# Varying a minibinder against the flagellar secretion chaperone FliS

The target is the flagellar secretion chaperone FliS from Clostridia.

Target sequence: MNNSYRAYMQSQVMTAPKEKLVIMMYDGILRFARGAKEACLRNDIEEANRNLIKAQSIVGELMGSLNFEAGDIAKSLFLLYDYMHRRLIEANVKKDPEIIEEVCGMAAELKEAWQQSLKALKEAPTEADAGG

Starting binder: MSSVFSSEEQIAIARALEEAVRRLLEDPDNGEPGLILLRKIIKIYLRYFRRRRGERSPEEEEIISFLERLLEELEEYLRERRRR

Structure prediction before any mutation:
């Protein structure tokens, strides 16, 4: 009973929706950061500020969504997100499109890595739950 | 100087990355998705640790060398798991 209950809870709690949400958040960072870069190039300071604040907010959401019970991988991600957050703040202070592009590069690379990790997870064998 | 990460941050990051890789290598059933993610994370950190702004200390050079070896081991492990 206890072993069956534990296996049941693990299958119910370990879920893919959180991973899809992470991909959507990376897409949001990229959209707002690119919008901010275009605004900087047009000298539209208020639009750049609005977009950078939105990108910063999404990075903050990524930091808050980390599961530190997953171990040291979450810690290494947190430090990357913290760096991205600080760079976006600096980009907004300086209106510096090169800093924005740096963060876009990081976000795109991390998104691709998450997609590859998700693909590997889906290929892992999980049987015996087909009863339902 | 304009090092992206201080020496203290580099040490802390290297420790976290090493611990993460070791734990996932010990978990053959559940480790591969995390190792794929760690591969990219290590590559990103190495790019920033290598950013040149003058001299790196001997400690910083050793951290870079260690992470390079960790990445090579990780990539070899993932290559071997690919049976297609």
């Amino acid at each position: 009973m206890n072993n069956s209950y534990r296996a049941y809870m693990q299958s119910q709690v370990m879920t893919a929706p959180k991973e899809k949400l992470v991909i959507m958040m990376y897409d949001g960072i990229l959209r707002f950061a690119r919008g901010a870069k275009e605004a900087c190039l047009r000298n539209d300071i208020e639009e750049a500020n609005r977009n950078l604040i939105k990108a910063q907010s999404i990075v903050g959401e990524l930091m808050g969504s980390l599961n530190f019970e997953a171990g040291d991988i979450a810690k290494s991600l947190f430090l990357l997100y913290d760096y991205m957050h600080r760079r976006l703040i600096e980009a907004n202070v300086k209106k510096d499109p090169e800093i924005i592009e740096e963060v876009c590069g990081m976000a795109a690379e991390l998104k691709e890595a998450w997609q590859q990790s998700l693909k590997a997870l889906k290929e892992a064998p999980t049987e015996a739950d087909a009863g339902g | 100087m304009s090092s992206v990460f201080s020496s203290e941050e580099q040490i802390a990051i290297a420790r976290a990355l090493e611990e993460a890789v070791r734990r996932l290598l010990e978990d053959p059933d559940n480790g591969e998705p995390g190792l794929i993610l760690l591969r990219k994370i290590i590559k990103i950190y190495l790019r920033y640790f290598r950013r040149r702004r003058g001299e790196r200390s001997p400690e910083e050079e050793e951290i870079i060398s260690f992470l390079e070896r960790l990445l090579e081991e990780l990539e070899e492990y993932l290559r071997e798991r690919r049976r297609r």

Nothing here was tested at the bench: all structures and all effects on binding are computed predictions.

## A20R/L38V

In the starting binder, Ala20 on the first helix rests against target Asp72 and Ile73, and Leu38 on the second also meets Ile73. Predicted binding is greatly reduced, so the starting design remains the current lead. No reliable bound arrangement emerges. Arginine may be too large for alanine's space, though the shorter valine could also contribute.

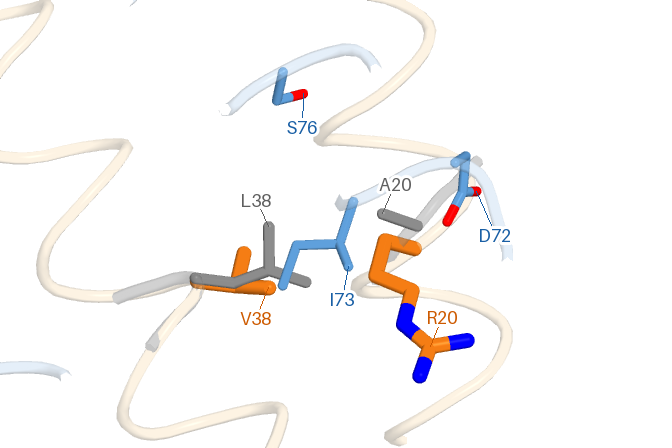
A20R/L38V beside target Asp72, Ile73 and Ser76, with old side chains gray, new ones orange and target residues blue. Dashes in these pictures mark polar contacts in a single prediction; the text follows the consensus of the predictions, so the two can differ.

## F5W

Binder Phe5, in the N-terminal loop, lies against target Tyr83. The swap is predicted to strengthen binding, and the variant becomes the current lead. Trp5 keeps Tyr83 and also reaches target Leu80, so its larger ring probably covers more of this hydrophobic patch.

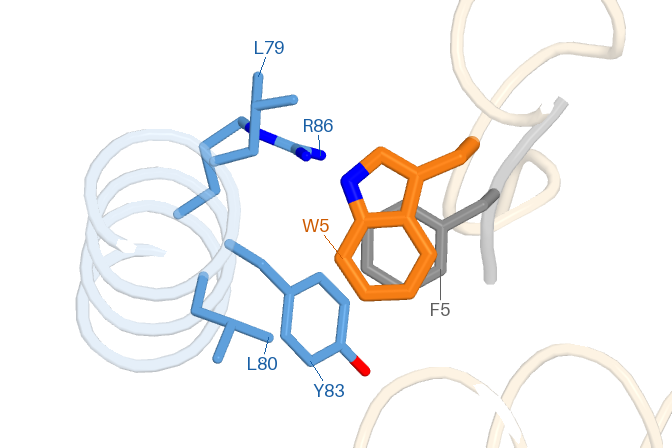
F5W with target Leu79, Leu80, Tyr83 and Arg86.

## V4G/R53K

Both binder positions lie in loops: Val4 touches target Tyr83, while Arg53 has no lasting partner. The variant ranks worse than the current lead. Gly4 hydrogen-bonds through the backbone to target Arg86, but binder Val4 and Tyr48 no longer supply their packing against Tyr83, which may explain the decline.

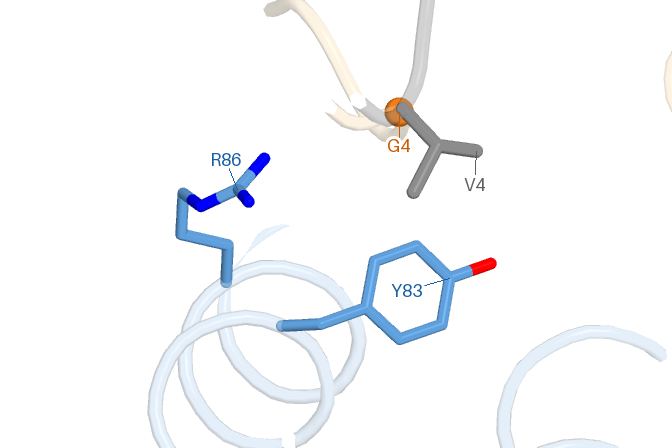
V4G with target Tyr83 and Arg86.

## M1S/I44V/Y45F

Binder Met1 makes no stable contact. On the second helix, Ile44 meets target Leu80, Glu109 and Leu110, while Tyr45 lies against target Ser76 and Leu80 and hydrogen-bonds to their backbone. These swaps are predicted to destabilize the complex severely, and the binder cannot be placed with confidence. Losing a methyl group and a hydroxyl side by side may undermine the center of the interface.

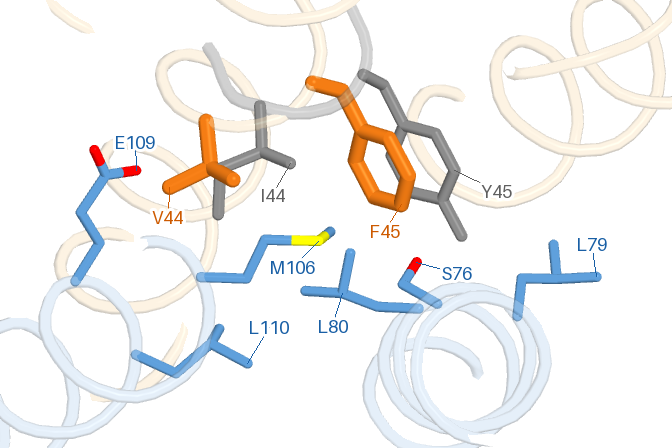
I44V/Y45F with target Ser76, Leu79, Leu80, Met106, Glu109 and Leu110.

## E19R/I36L/L37V

Binder Glu19 sits against target Asp72, Ile36 against Gln116 and Ser117, and Leu37 against Ala113 and Trp114. Predicted binding is sharply reduced. Arg19 forms a salt bridge with Asp72 but approaches the like charge of target Lys75. Leu36 loses Ser117 and Val37 loses Ala113, suggesting that the new ion pair cannot offset poorer packing.

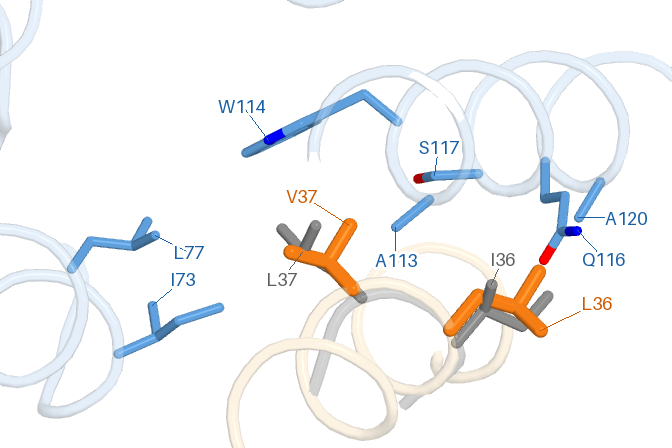
L37V/I36L with target Ala113, Trp114, Gln116 and Ser117.

## G34T/L38F/K40Q

Along the binder's second helix, Gly34 grazes target Ile73 and Ser117, Leu38 touches Ile73, and Lys40 lies across Glu109 and Ala113. The combination ranks far worse. Thr34 hydrogen-bonds to target Tyr8 and the other two keep their partners, while binder Ile41 loses target Leu80. These modest changes do not explain so large a drop.

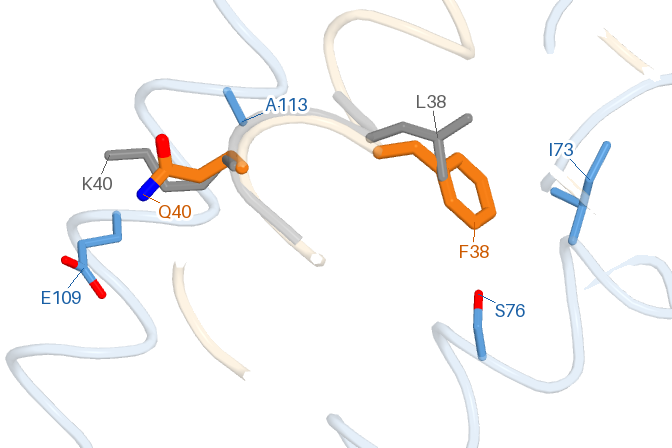
K40Q/L38F with target Ile73, Ser76, Glu109 and Ala113.

## I44V

Binder Ile44, which contacts target Leu80, Glu109 and Leu110, now changes alone. The swap is predicted to be very harmful. Val44 trades Leu110 for target Met106, and farther along the interface binder Ile36 loses target Ser117 and Arg39 its hydrogen bond to Gln116. In this setting, the smaller side chain may let the helix settle differently.

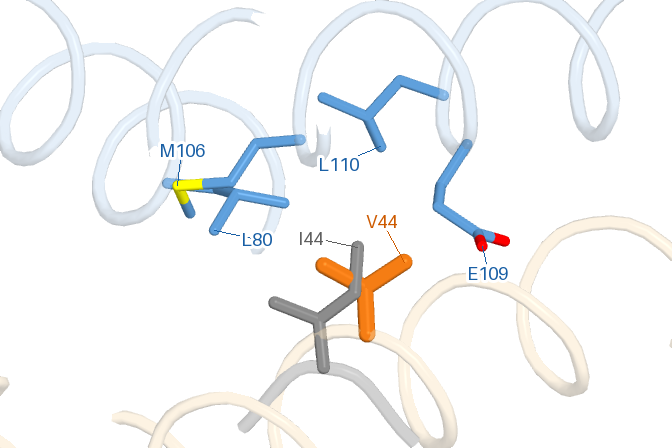
I44V with target Leu80, Met106, Glu109 and Leu110.

## V4R/R39A/Y48F

Binder Val4 touches target Tyr83, and Arg39 hydrogen-bonds to Gln116. Binder Tyr48 contacts target Tyr83, Glu102 and Met106, with a hydrogen bond to Glu102. The swaps are predicted to weaken binding. Both hydrogen bonds disappear, Phe48 loses Tyr83, and Arg4 comes near the positive target Arg87. Any of these could outweigh the new bonds from binder Ser3 to target Arg86 and Glu90.

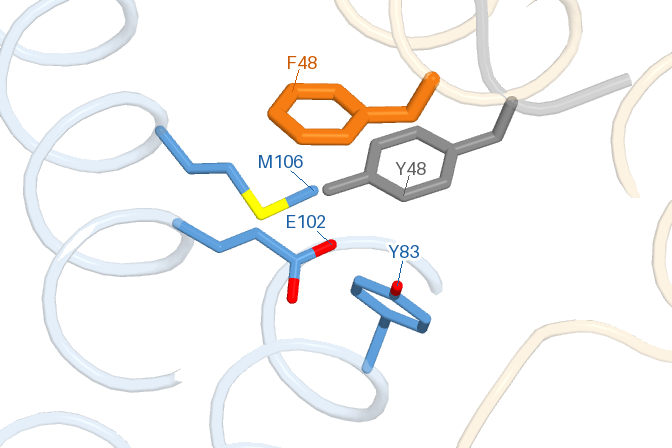
Y48F with target Tyr83, Glu102 and Met106.

## M1E/R23Y/L37M

Binder Met1 has no regular partner, Arg23 only brushes target Asp72, and Leu37 lies against Ala113 and Trp114. Predicted binding is reduced. Met37 adds target Tyr5 and Ile73, and Tyr23 reaches target Asn3, although binder Arg39 loses Gln116. The contacts offer no clear cause, and a wider reach need not mean a better fit.

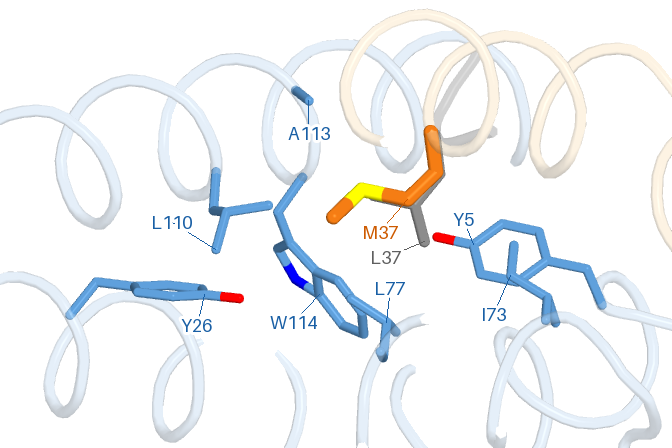
L37M with target Tyr5, Ile73, Ala113 and Trp114.

## I44W

This swap puts a large aromatic ring in place of binder Ile44, the neighbor of target Leu80, Glu109 and Leu110. It is predicted to destabilize the complex markedly. Trp44 keeps Leu80 but exchanges the other two for target Tyr83 and Met106, and binder Trp5 loses Leu80. The ring probably fits poorly and intrudes on the patch that Trp5 covers.

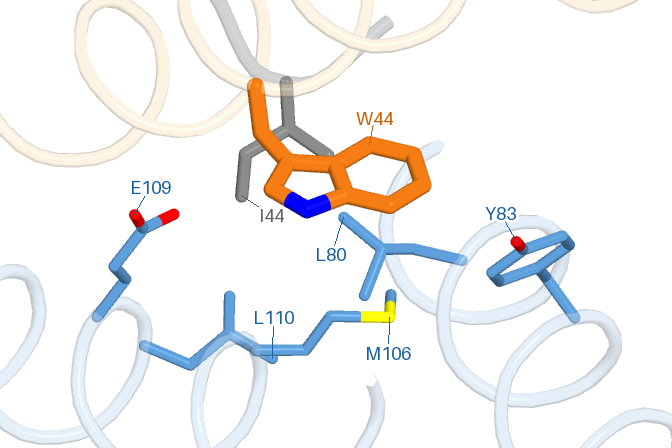
I44W with target Leu80, Tyr83, Met106, Glu109 and Leu110.

## A16Q/L24N/Y45L

Binder Ala16 skims target Asp72 and Lys75, Leu24 touches Ile73, and Tyr45 hydrogen-bonds to the backbone of Ser76 and Leu80. The variant ranks much worse. Gln16 settles against Lys75, but Asn24 scarcely reaches Ile73, and Leu45 touches Leu80 without the hydrogen bonds. Losing both a hydrophobic contact and a polar anchor is a plausible cause.

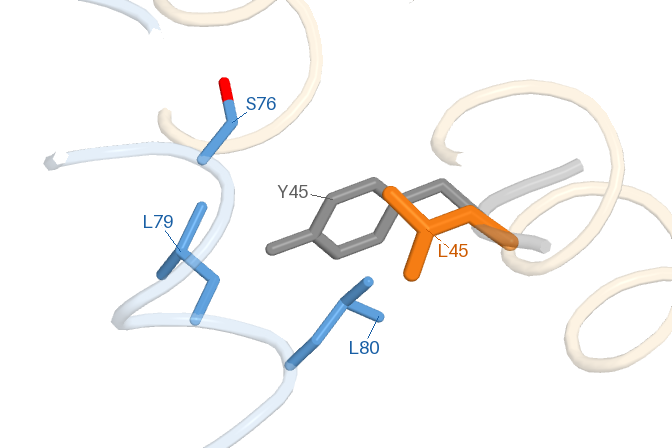
Y45L with target Ser76, Leu79 and Leu80.

## P33A/Y45F

Early in the binder's second helix, Pro33 meets target Ala120 and Leu121, with a backbone hydrogen bond to Ser117. Binder Tyr45 bonds to the target backbone at Ser76 and Leu80. The pair is predicted to weaken binding greatly. Ala33 keeps its hydrogen bond but loses Ala120, while Phe45 touches target Leu79 and Leu80 with no hydroxyl to offer. The ring alone may be insufficient, though the proline swap could share responsibility.

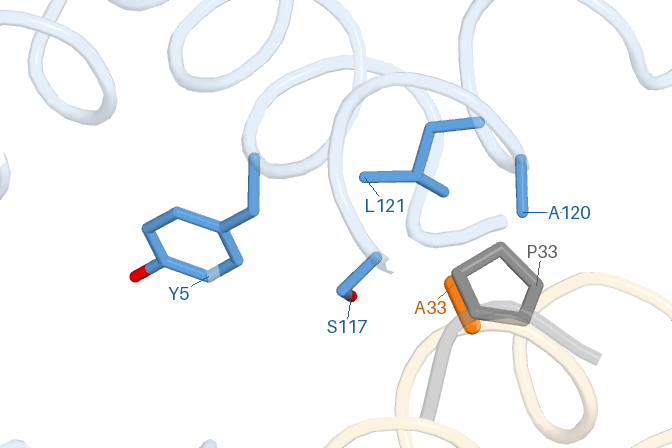
P33A with target Tyr5, Ser117, Ala120 and Leu121.

## M1V/A20I

Binder Met1 makes no persistent contact, and Ala20 sits against target Asp72. Predicted binding is heavily reduced, with no dependable model of the complex. As with arginine earlier, a larger residue at position 20 may hold the first helix away from the target, although neither swap was made alone.

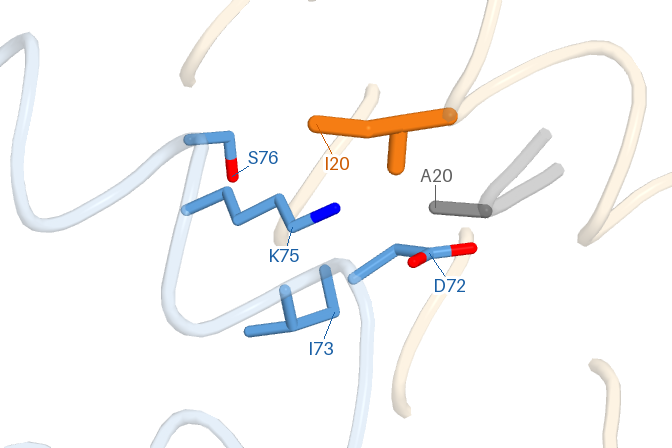
A20I with target Asp72, Ile73, Lys75 and Ser76.

## A16G/R39D/Y45M

Binder Ala16 lightly touches target Asp72 and Lys75, Arg39 hydrogen-bonds to Gln116, and Tyr45 bonds to the backbone of Ser76 and Leu80. Together the swaps are predicted to be very harmful. Asp39 finds no partner, and Met45 retains only packing against Leu80. The missing hydrogen bonds probably matter, and glycine may also loosen the first helix.

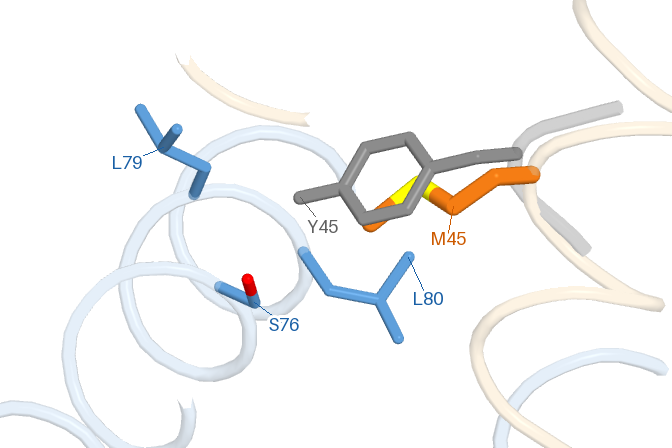
Y45M with target Ser76, Leu79 and Leu80.

## M1S/A12E/G34D

Binder Met1 and Ala12 have no consistent partners, and Gly34 just reaches target Ile73 and Ser117. Predicted binding is improved, making this variant the current lead. Glu12 lies against target Leu79 and Asp34 against Ile73, while binder Ser3 gains hydrogen bonds to target Arg86 and Arg87. These additions at the rim may outweigh the contacts lost by binder Val4, Ile36 and Arg39, but no single swap can be credited.

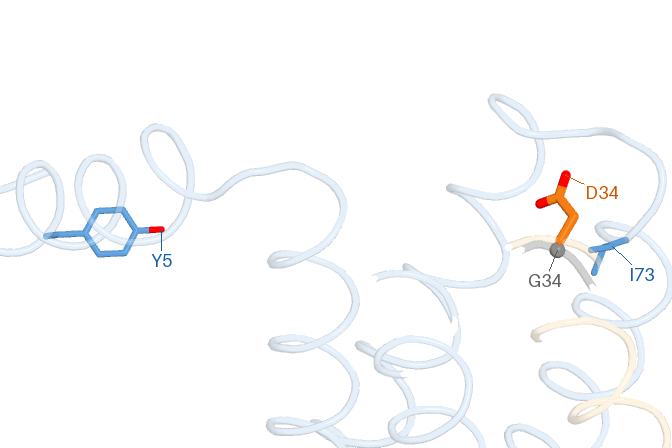
G34D with target Tyr5 and Ile73.

## D34L/K40S

In the new lead, binder Asp34 touches target Ile73 and Lys40 touches Ala113. Predicted binding is essentially unchanged, and the lead stands. Leu34 only grazes target Ile73 and Ser117, while Ser40 keeps Ala113. Neither charge appears essential, unless the two effects cancel.

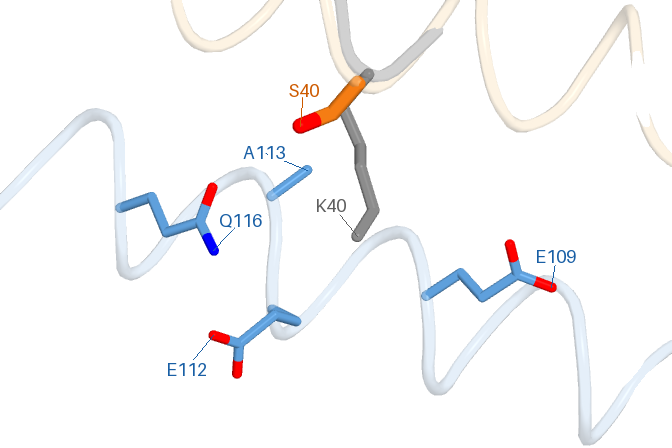
K40S with target Glu109, Glu112, Ala113 and Gln116.

## K40G/I44V

Binder Lys40 rests on target Ala113, and one helical turn away Ile44 meets Leu80, Glu109 and Leu110. The pair is predicted to stabilize the complex and becomes the current lead. Gly40 hardly touches Ala113, Val44 keeps all of isoleucine's partners, and binder Ile36 regains target Ser117. Valine alone was predicted to be very harmful in the earlier lead. Removing the lysine side chain may let the helix sit closer, though the intervening M1S/A12E/G34D swaps could also matter.

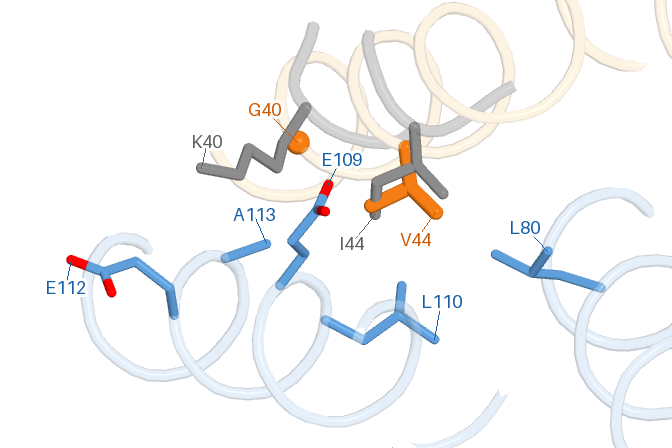
I44V/K40G with target Leu80, Glu109, Leu110 and Ala113.

## A16E/G40I/Y48W

Binder Ala16 lies against target Lys75, Gly40 skims Ala113, and Tyr48 contacts Glu102 and Met106. This variant ranks far worse. Ile40 presses on Ala113 and Trp48 keeps tyrosine's partners, but Glu16 makes only glancing contacts. Binder Glu12 loses target Leu79 and Leu17 loses Ser76, suggesting that added bulk lifts the first helix away.

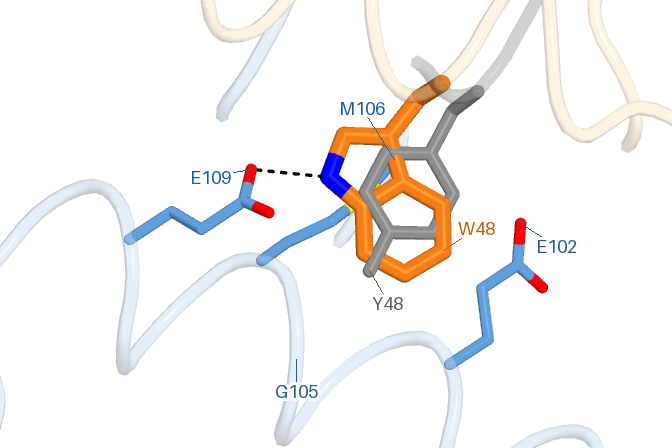
Y48W with target Glu102, Gly105, Met106 and Glu109.

## What the predictions favor against FliS

The best design carries F5W, M1S/A12E/G34D and K40G/I44V. It ranks far better than the start, and its interface is predicted with confidence.

Final binder: SSSVWSSEEQIEIARALEEAVRRLLEDPDNGEPDLILLRGIIKVYLRYFRRRRGERSPEEEEIISFLERLLEELEEYLRERRRR

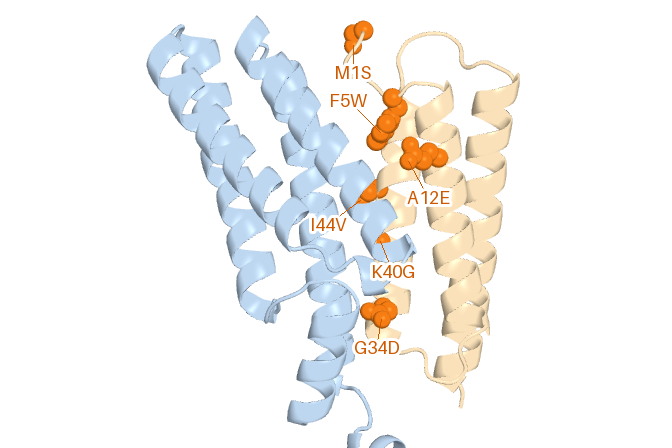
The final complex, with the target pale blue, the binder pale orange and side chains that differ from the start as orange spheres.

The predictions favor a hydrophobic center built on the binder's second helix: Leu37 against target Ala113 and Trp114, Ile41 against Ile73 and Leu77, and a branched aliphatic residue at 44 against Leu80 and Leu110. At that last position, valine is favored only in the later design with Gly40. Binder Tyr45 adds hydrogen bonds to the target backbone, and every variant replacing it ranks far worse, though always with other swaps.

At one end, binder Trp5 covers target Leu80, Tyr83 and Met106 and is the only gain traced to a single swap, while Tyr48 meets target Glu102 and Met106. At the other, binder Pro33 and Ile36 lie along target Gln116 to Leu121. Around the rim, modelled salt bridges join binder Glu9, Glu12, Arg23, Arg47 and Arg53 to target Arg86, Lys75, Asp72, Glu109 and Glu98, respectively.

The predictions argue against tryptophan at binder position 44 and, less directly, against enlarging Ala20, removing the Tyr45 hydroxyl or giving up close packing to gain a charge pair.